Biochemist: The target is a Duf167 domain protein from Sordariomycetes: MAAVLRYVSHARASATGTLFVLCHVRPRASKIREGVTAVTDDAVEICVSAPPRNGESNKAVIDVLHKALDIPKSRIEVFHGKKSRDKVIAVTGMSEREHETEDLVERMHHLLTQAVLKGKEP

The starting binder is a nanobody, numbered sequentially along its chain: QVQLVESGGGLVQAEGSLRLSCLVSGDISEDDSLGWYRQAPGKQREFVARIFHEDFELYADSVRGRFTISKDNSKKTLYLQMGSLQPEDTAVYYCRLRSDDDYWGQGTQVTVSS

Computed backbone of the complex, before any changes:
């Protein structure tokens, strides 16, 4: 089970919810190495080239997830851990009507795993 | 700068309960996450539970429903309430804080007898 992903539905808006992604961020990586580097049992490992300052690193993480999940940046925000390498990222506006919650989590996990494979290309 | 000290480990019979404590000293941000990991003899250290801000809790599948993570910000203490303990829960339990740096406690032994 992927403990790094947690979906929470909105009680009033039964058609939408929020996906939470648990990330561990390594700053100061080379630009070529930016991206999702692993999906483990307790974190989505992400490398960014930005320095470990909150604003720069956080923006870089959002950009990495935007590309990996194909979700607009406006729907991605740092929910917890703005000054920490361990961050909880919220992805909002996830539609429940088009996807079962379990299918959504599995699909998002798959996309993160695919991003790792692309990052290993020479 | 940050030090983590675990306590509350010991010997307990199967189906018993224990509460682990982790006292956090030093400067921490309210944005920092805290968690529990464990390492059984001859095995790799594994994730047990993590908490972000009092309302975001995550658990490994092997402990979900049996263990509860919590923290008391006024006491700077992280807790792990362990119930329905089984021999396979026997391990050294470590408190962890990740921020800009990675901090680990020295661990506390939990032994569950049959």
């Amino acid at each position: 089970m992927a403990a790094v992903l947690r979906y929470v539905s909105h009680a009033r808006a039964s058609a939408t919810g929020t996906l939470f992604v648990l990330c561990h961020v390594r700053p100061r990586a080379s630009k070529i190495r930016e991206g999702v580097t692993a999906v483990t049992d307790d974190a989505v490992e992400i490398c960014v080239s930005a320095p470990p300052r909150n604003g720069e690193s956080n923006k870089a993480v959002i950009d990495v997830l935007h590309k990996a999940l194909d979700i607009p940046k406006s729907r991605i925000e740092v929910f917890h851990g703005k000054k920490s390498r361990d961050k909880v990222i919220a992805v909002t506006g996830m539609s429940e009507r088009e996807h079962e919650t379990e299918d959504l989590v599995e699909r998002m996990h798959h996309l993160l795993t695919q991003a790792v494979l692309k990052g290993k290309e020479p | 700068q940050v030090q983590l000290v675990e306590s509350g480990g010991g010997l307990v019979q199967a189906e018993g309960s224990l509460r682990l404590s982790c006292l956090v000293s030093g400067d921490i941000s309210e944005d920092d996450s805290l968690g529990w990991y464990r390492q059984a003899p001859g095995k790799q250290r594994e994730f047990v539970a993590r908490i972000f801000h009092e309302d975001f809790e995550l658990y490994a599948d092997s402990v979900r429903g049996r263990f509860t993570i919590s923290k008391d910000n006024s006491k700077k203490t992280l807790y792990l309430q362990m119930g329905s303990l089984q021999p396979e829960d026997t391990a050294v339990y470590y408190c962890r804080l990740r921020s800009d740096d990675d901090y680990w406690g020295q661990g506390t032994q939990v032994t569950v007898s049959s």

Where does it sit?

Structural biologist: On a patch of strands and loops. The nanobody's CDR2 covers target Leu22, His80 and Val88, its framework and CDR3 meet target Asp42, and CDR1 and CDR3 both reach target Asp86. Every structure and binding change here is a computational prediction, not an observation.

Biochemist: The first round changes nanobody Ser33 to Thr and Phe52 to Trp. Which binds more tightly, variant or starting design?

Structural biologist: The variant, by prediction, so both changes stay. In CDR1, Thr33 still rests against target Asp86 and adds a hydrogen bond to it. In CDR2, Trp52 keeps target Leu22, Asp86 and Val88, trading His80 for Cys23, Ala43 and Lys87. The larger ring may fill the site better, though either change could be responsible.

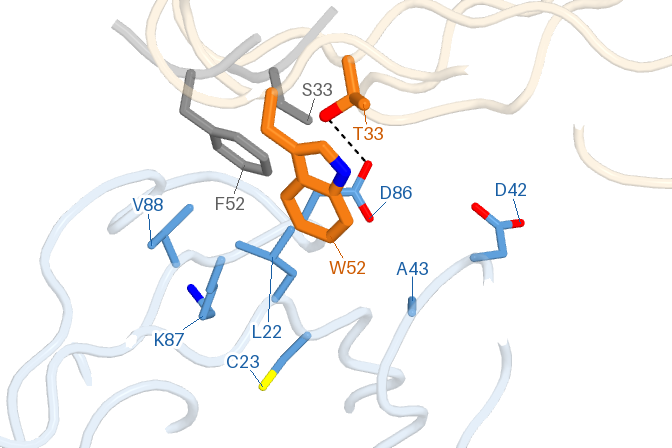
Phe52 to Trp and Ser33 to Thr near target Leu22, Asp86 and Val88, with old side chains gray, new ones orange and target residues blue. Dashes in these pictures mark polar contacts in a single prediction; the text follows the consensus of the predictions, so the two can differ.

Biochemist: Claim: Asp31 to Glu with Glu54 to Asp beats the best design so far. Agree?

Structural biologist: Agreed, it is predicted to bind better, and both carry forward. The pose shifts. Glu31 in CDR1 keeps its backbone hydrogen bond to target Ser84 and gains a salt bridge and backbone pairing with Arg85, plausibly through longer reach. In CDR2, Glu54 had no steady partner, whereas Asp54 hydrogen-bonds to target His80. Trp52 also moves from target Leu22 to His80.

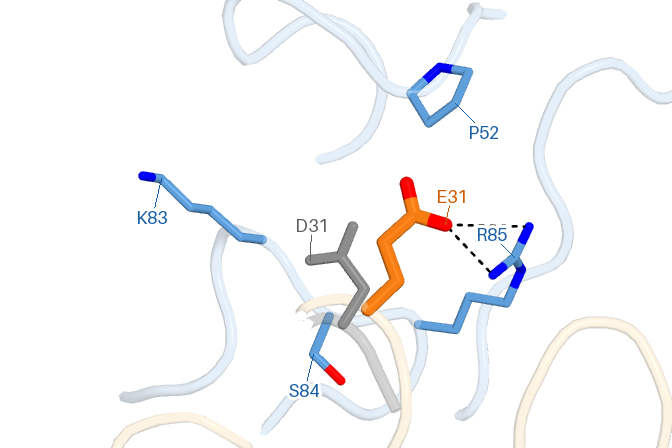
Asp31 to Glu near target Ser84 and Arg85, with the old binder laid onto the new pose.

Biochemist: Asp54 to His with Arg98 to Asn: gain, loss or neutral?

Structural biologist: A large predicted loss, with no reliable pose. Arg98 in CDR3 had lain against target His24 and formed salt bridges with Asp42 and Asp86. Short, neutral Asn cannot supply those, and the acid facing target His80 disappears too.

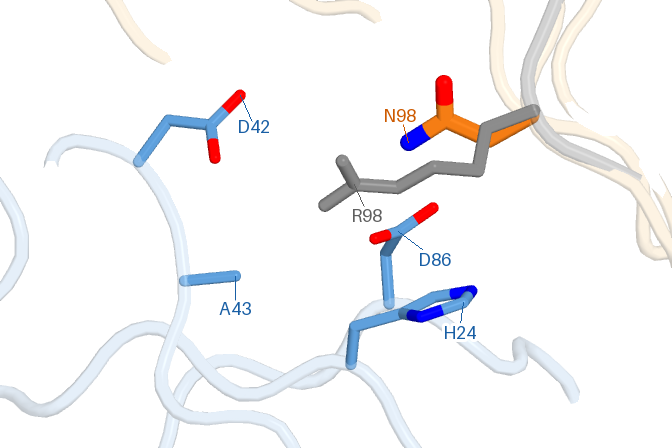
Arg98 to Asn near target His24, Asp42 and Asp86, laid onto the earlier pose.

Biochemist: Statement: Glu31 to Trp with Asp54 to Gln would impair recognition. True?

Structural biologist: True, severely, in the prediction; the nanobody cannot be placed with confidence. The acids that met target Arg85 and His80 are both gone, which suggests that this edge prefers negative charge to bulk.

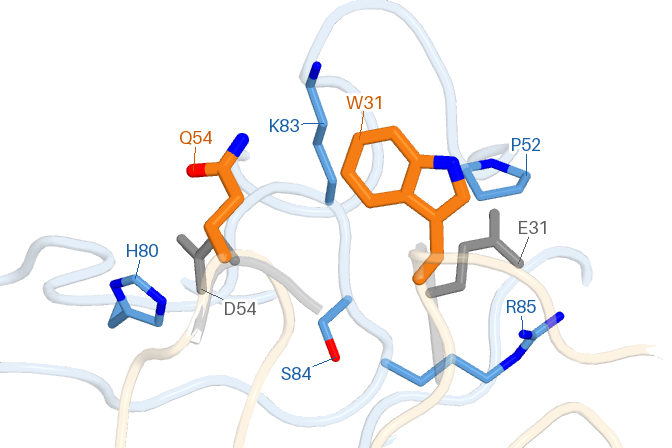
Glu31 to Trp and Asp54 to Gln near target His80 and Arg85, laid onto the earlier pose.

Biochemist: Does Leu58 to Ile with Asp102 to Ser gain or lose affinity?

Structural biologist: It gains predicted affinity and becomes the best design so far. Ile58 in CDR2 touches target Leu22 just as Leu did, and position 102 in CDR3 has no steady partner either way, so neither contact explains it. Nearby, the nanobody's Ser99 gains a backbone hydrogen bond to target His24, and its Asp100 settles against Arg85. Perhaps CDR3 sits better.

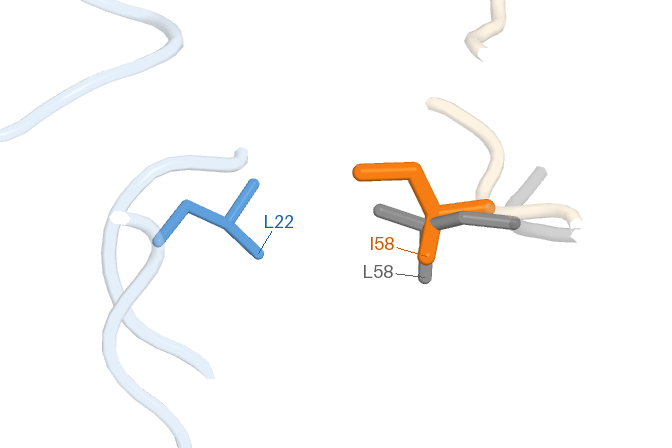
Leu58 to Ile beside target Leu22.

Biochemist: Is Ile58 to Phe with Ser99 to Tyr an improvement?

Structural biologist: No, a large computed regression. Phe58 adds target Arg6 to its Leu22 contact, and Tyr99 keeps the His24 bond while leaning on Arg85. But the nanobody's Glu31 loses its salt bridge and backbone pairing with Arg85. The added bulk may displace a more valuable interaction.

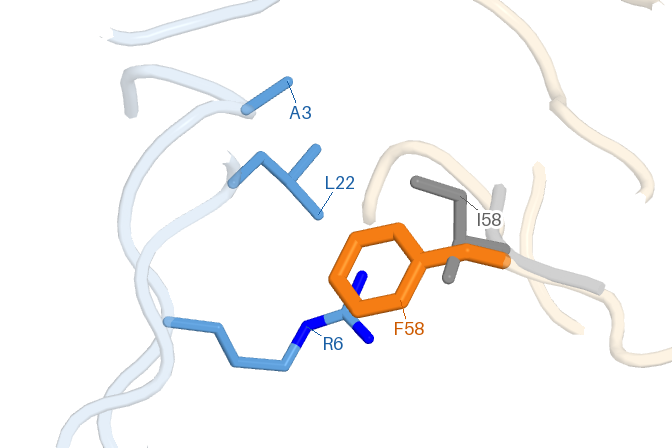
Ile58 to Phe near target Arg6 and Leu22.

Biochemist: Compare Phe56 to Arg plus Arg98 to Pro with the best design so far. Which binds more tightly?

Structural biologist: The best design so far, by a wide predicted margin; the variant finds no convincing pose. Phe56 in CDR2 had rested on target Phe79 and His80. That ring becomes a charge, while Pro98 removes the salt bridges to Asp42 and Asp86 and may distort CDR3.

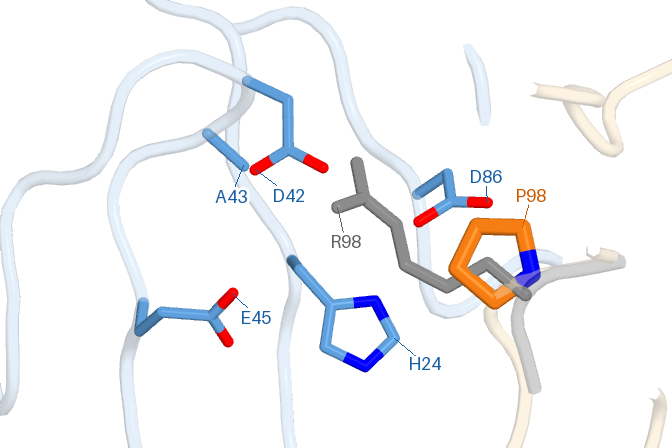
Arg98 to Pro near target His24, Asp42 and Asp86.

Biochemist: Claim: Asp54 to Glu with Asp100 to Glu makes a better binder. Agree?

Structural biologist: Disagree; it is modelled as much worse. Glu54 loses target His80. Asp100 had a salt bridge to target Arg85 and a backbone hydrogen bond to Arg26, but Glu100 only grazes Arg85. The pose shifts, and Glu31 loses its Arg85 bonds too. Charge is unchanged, so side-chain length seems to matter.

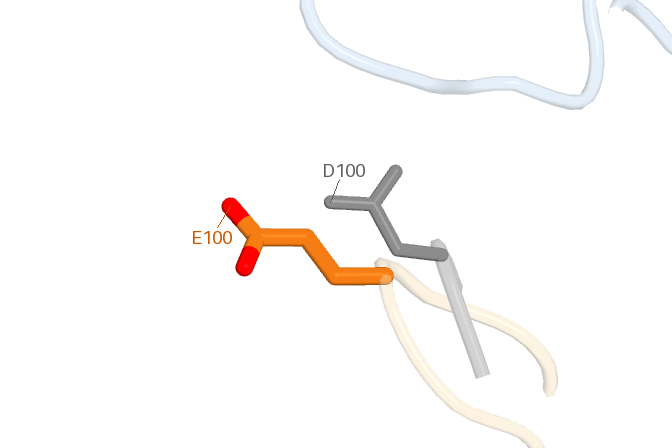
Asp100 to Glu, with the old binder laid onto the new pose and no target residue close enough to draw.

Biochemist: How would you label Asp54 to Trp with Arg98 to Met?

Structural biologist: A heavy predicted loss, without a trustworthy pose. Met is long like Arg but lacks the charge to pair with target Asp42 and Asp86, and Trp puts a bulky ring where a small acid met His80.

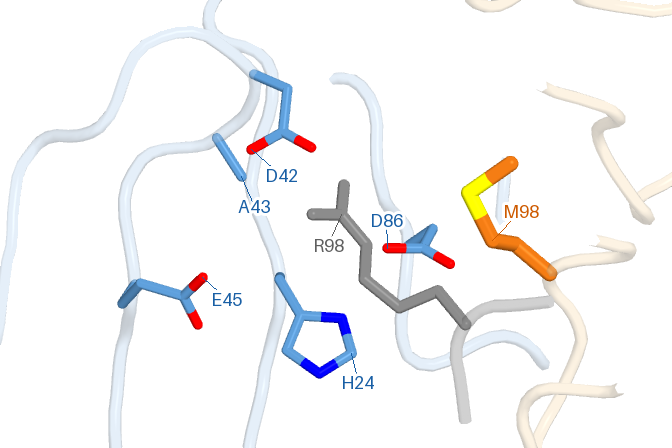
Arg98 to Met near target His24, Asp42 and Asp86.

Biochemist: Thr33 to Glu with Asp54 to Val would impair recognition. True?

Structural biologist: True, predicted recognition falls sharply, and no clear pose emerges. Thr33 hydrogen-bonded to target Asp86, which would probably repel Glu. Val's side chain cannot hydrogen-bond to His80 either.

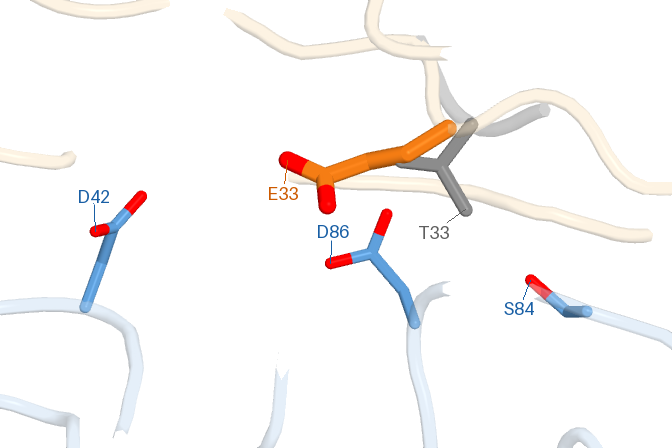
Thr33 to Glu near target Ser84 and Asp86, laid onto the earlier pose.

Biochemist: Does Ser99 to Arg with Asp100 to Glu gain or lose affinity?

Structural biologist: It loses affinity in the prediction. Arg99 merely preserves the backbone bond to target His24. Glu100 still touches Arg85, but its salt bridge moves to Arg26, and the nanobody's framework Phe47 leaves target Asp42. The new pairing may be a poorer substitute.

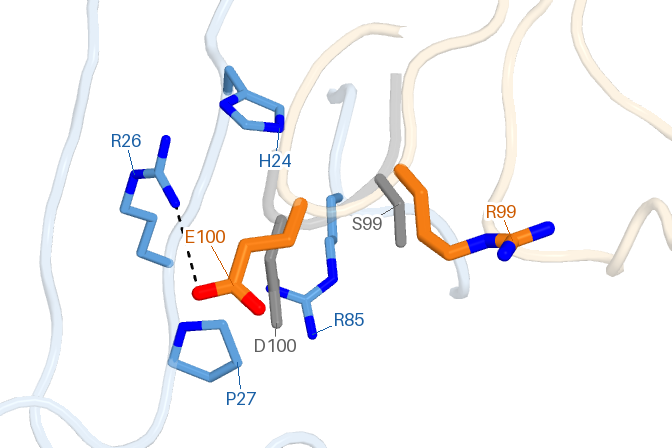
Ser99 to Arg and Asp100 to Glu near target His24, Arg26 and Arg85.

Biochemist: Does Phe56 to Leu with Arg98 to Lys improve binding?

Structural biologist: No, it is computed to be far weaker. Leu56 keeps target His80 but loses Phe79. Lys98 keeps His24 and the Asp86 salt bridge but misses Asp42. Arginine's broad charged tip seems better able to span both acids, though the lost ring may also count.

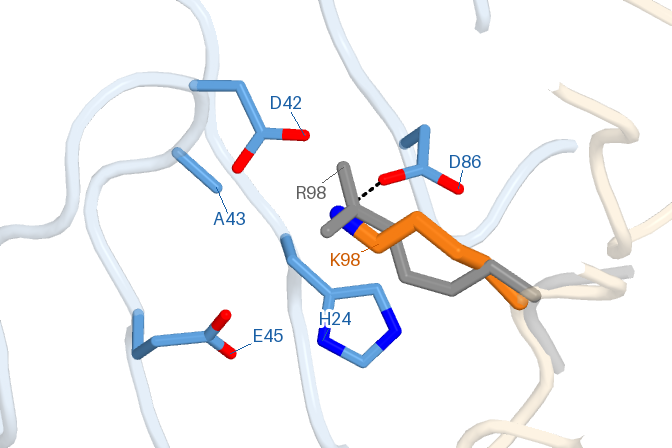
Arg98 to Lys near target His24, Asp42 and Asp86.

Biochemist: Which binds more tightly, Asp54 to Ser with Asp101 to Gly, or the best design so far?

Structural biologist: The best design so far, as modelled. Ser54 still hydrogen-bonds to target His80, but without a charge. Position 101 in CDR3 has no steady partner before or after, yet neighboring Asp100 stops nestling against target Arg85. Glycine may loosen the loop.

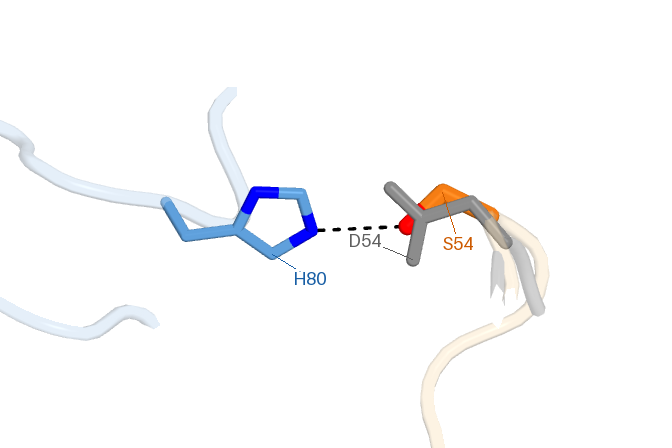
Asp54 to Ser beside target His80.

Biochemist: Claim: Arg50 to Asp with Asp100 to Ser binds better. Agree?

Structural biologist: Disagree; it is predicted to bind far worse, with no dependable pose. Arg50 in CDR2 paired with target Asp42 and touched Asp86, so Asp would put an acid among acids. Ser100 also gives up the charge that paired with Arg85.

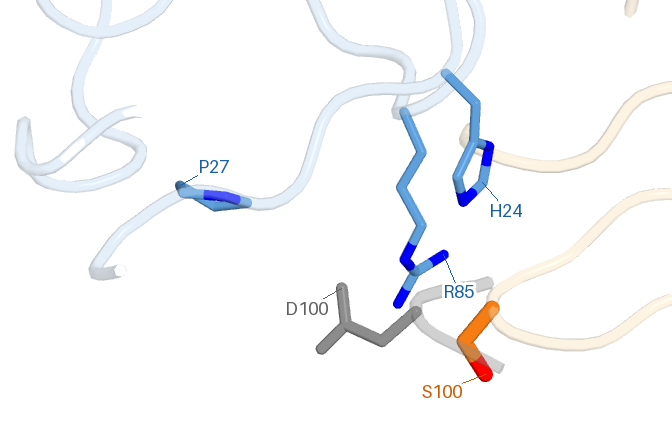
Asp100 to Ser near target His24 and Arg85.

Biochemist: Gain, loss or neutral for Thr33 to Arg with Arg98 to His?

Structural biologist: A large predicted loss, leaving the pose unresolved. Arg33 might seem to suit target Asp86, but could crowd the spot where Thr hydrogen-bonded. His98, shorter and mostly neutral, is unlikely to bridge Asp42 and Asp86.

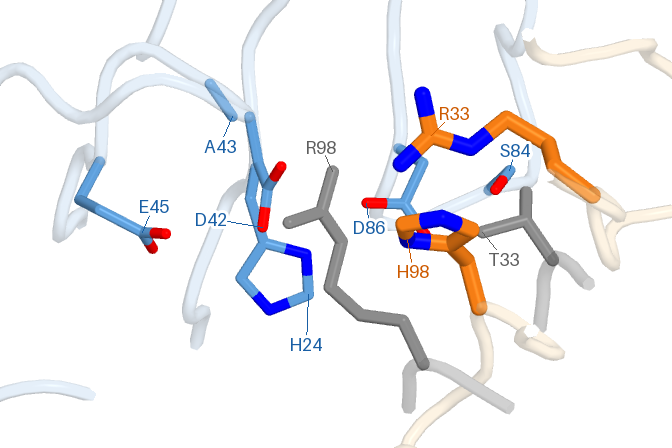
Arg98 to His and Thr33 to Arg near target His24, Asp42 and Asp86.

Biochemist: Phe56 to Gln with Ser99 to Leu would impair recognition. True?

Structural biologist: True, and greatly, by prediction; no placement is credible. Gln removes the ring that lay on target Phe79 and His80. Ser99 bonded to His24 through its backbone, which Leu could also do, so any harm there may come from bulk.

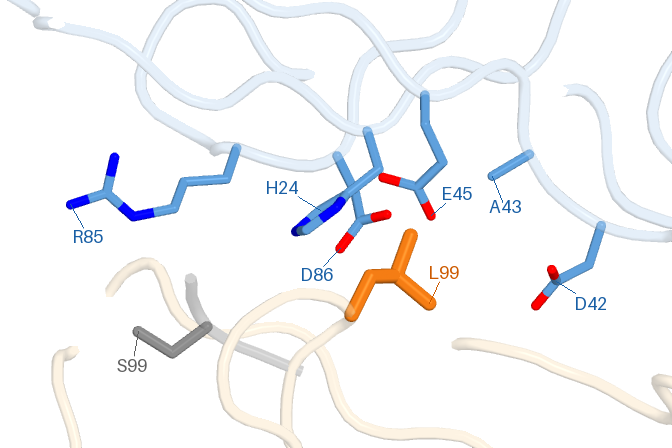
Ser99 to Leu near target His24 and Arg85, laid onto the earlier pose.

Biochemist: Does Glu31 to Gln with Phe56 to Gln gain or lose affinity?

Structural biologist: It loses predicted affinity, and the pose shifts. Gln31 leaves target Ser84 and Arg85 for Phe79, while Gln56 leaves Phe79 and His80 for Arg6. The nanobody's Arg50 and Asp54 lose their bonds to Asp42 and His80. The charge and ring together may hold the orientation.

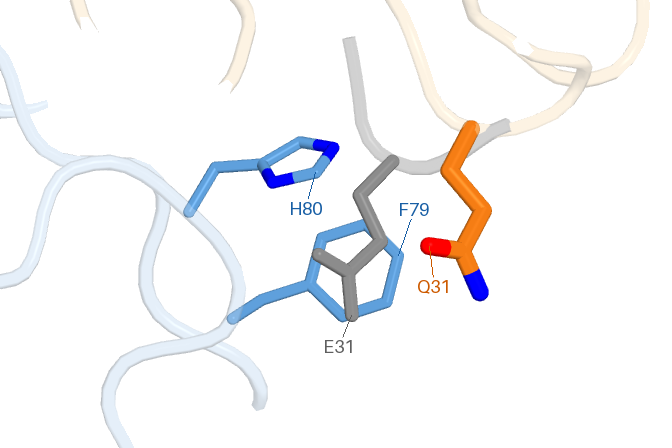
Glu31 to Gln near target Phe79 and His80, with the old binder laid onto the new pose.

Biochemist: Is Asp54 to Tyr with Phe56 to Ser an improvement?

Structural biologist: No, a steep predicted regression. Tyr54 loses the hydrogen bond to target His80 and only brushes Lys83. Ser56 touches His80 but not Phe79. A ring at 54 apparently cannot replace one at 56.

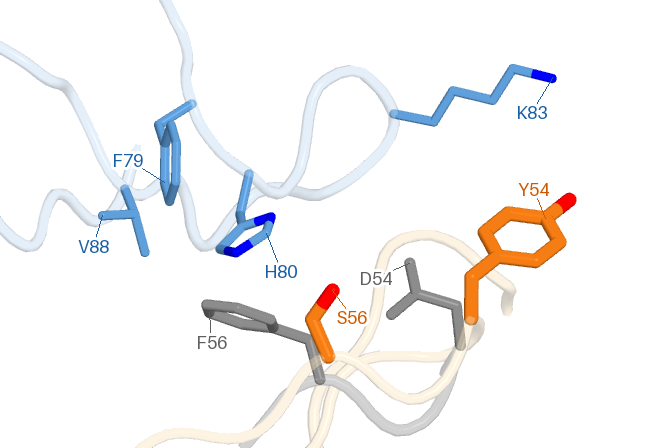
Phe56 to Ser and Asp54 to Tyr near target Phe79, His80 and Lys83.

Biochemist: Which binds more tightly, Glu30 to Asp with Asp54 to Ser, or the best design so far?

Structural biologist: The best design so far, the prediction says. In CDR1, Asp30 forms a salt bridge with target Lys83, which Glu hardly reached, and Ser54 keeps the His80 bond. These contacts don't explain the drop, but both Ser54 variants fall behind, hinting that Asp54's charge matters.

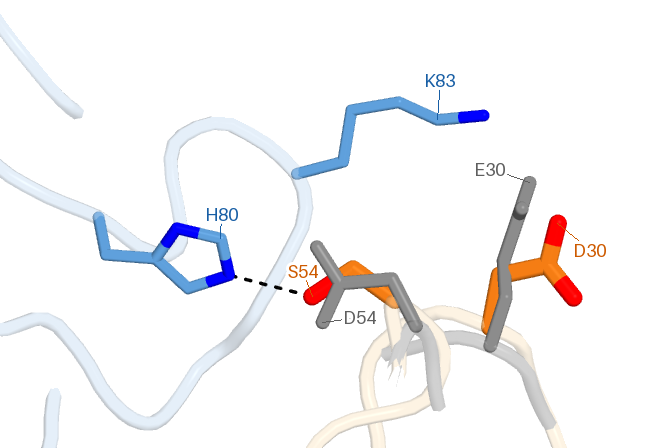
Asp54 to Ser and Glu30 to Asp near target His80 and Lys83.

Biochemist: Which design is best overall?

Structural biologist: The one from round five, carrying Glu31, Thr33, Trp52, Asp54, Ile58 and Ser102. It is predicted to bind far better than the start, with a confidently modelled interface: QVQLVESGGGLVQAEGSLRLSCLVSGDISEEDTLGWYRQAPGKQREFVARIWHDDFEIYADSVRGRFTISKDNSKKTLYLQMGSLQPEDTAVYYCRLRSDDSYWGQGTQVTVSS

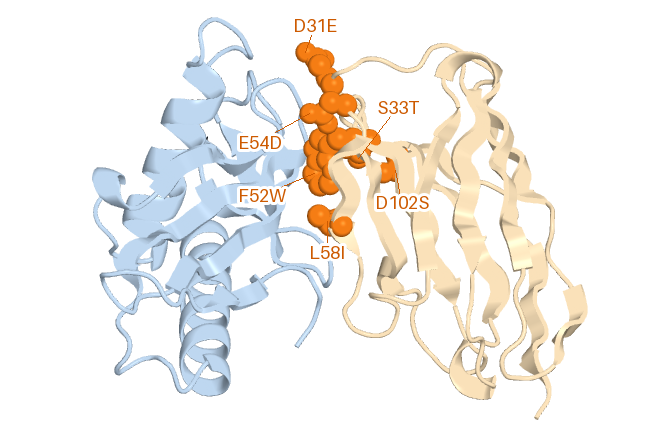
The final complex, target pale blue and binder pale orange, with side chains that differ from the start as orange spheres.

Biochemist: So what does this target want from a binder?

Structural biologist: The predictions favor positive charge facing target Asp42 and Asp86, from nanobody Arg50, Arg96 and Arg98, with Tyr37 and Thr33 adding hydrogen bonds. They favor acids along the neighboring edge: Glu31 and Asp100 for target Arg85, and a short Asp54 for His80. Nonpolar contact comes from Trp52 on target His80 and Val88, Phe56 on Phe79 and His80, and a compact Ile58 on Leu22. A small Ser99 suffices for the backbone bond to His24.

They argue against replacing Arg98, even with Lys, putting acids at 33 or 50, removing the ring at 56, or enlarging 54, 99 or 100. Extra contacts alone do not ensure a predicted gain. Changes always came in pairs, so each single-residue preference remains an inference, and Tyr37 and Arg96 were never varied.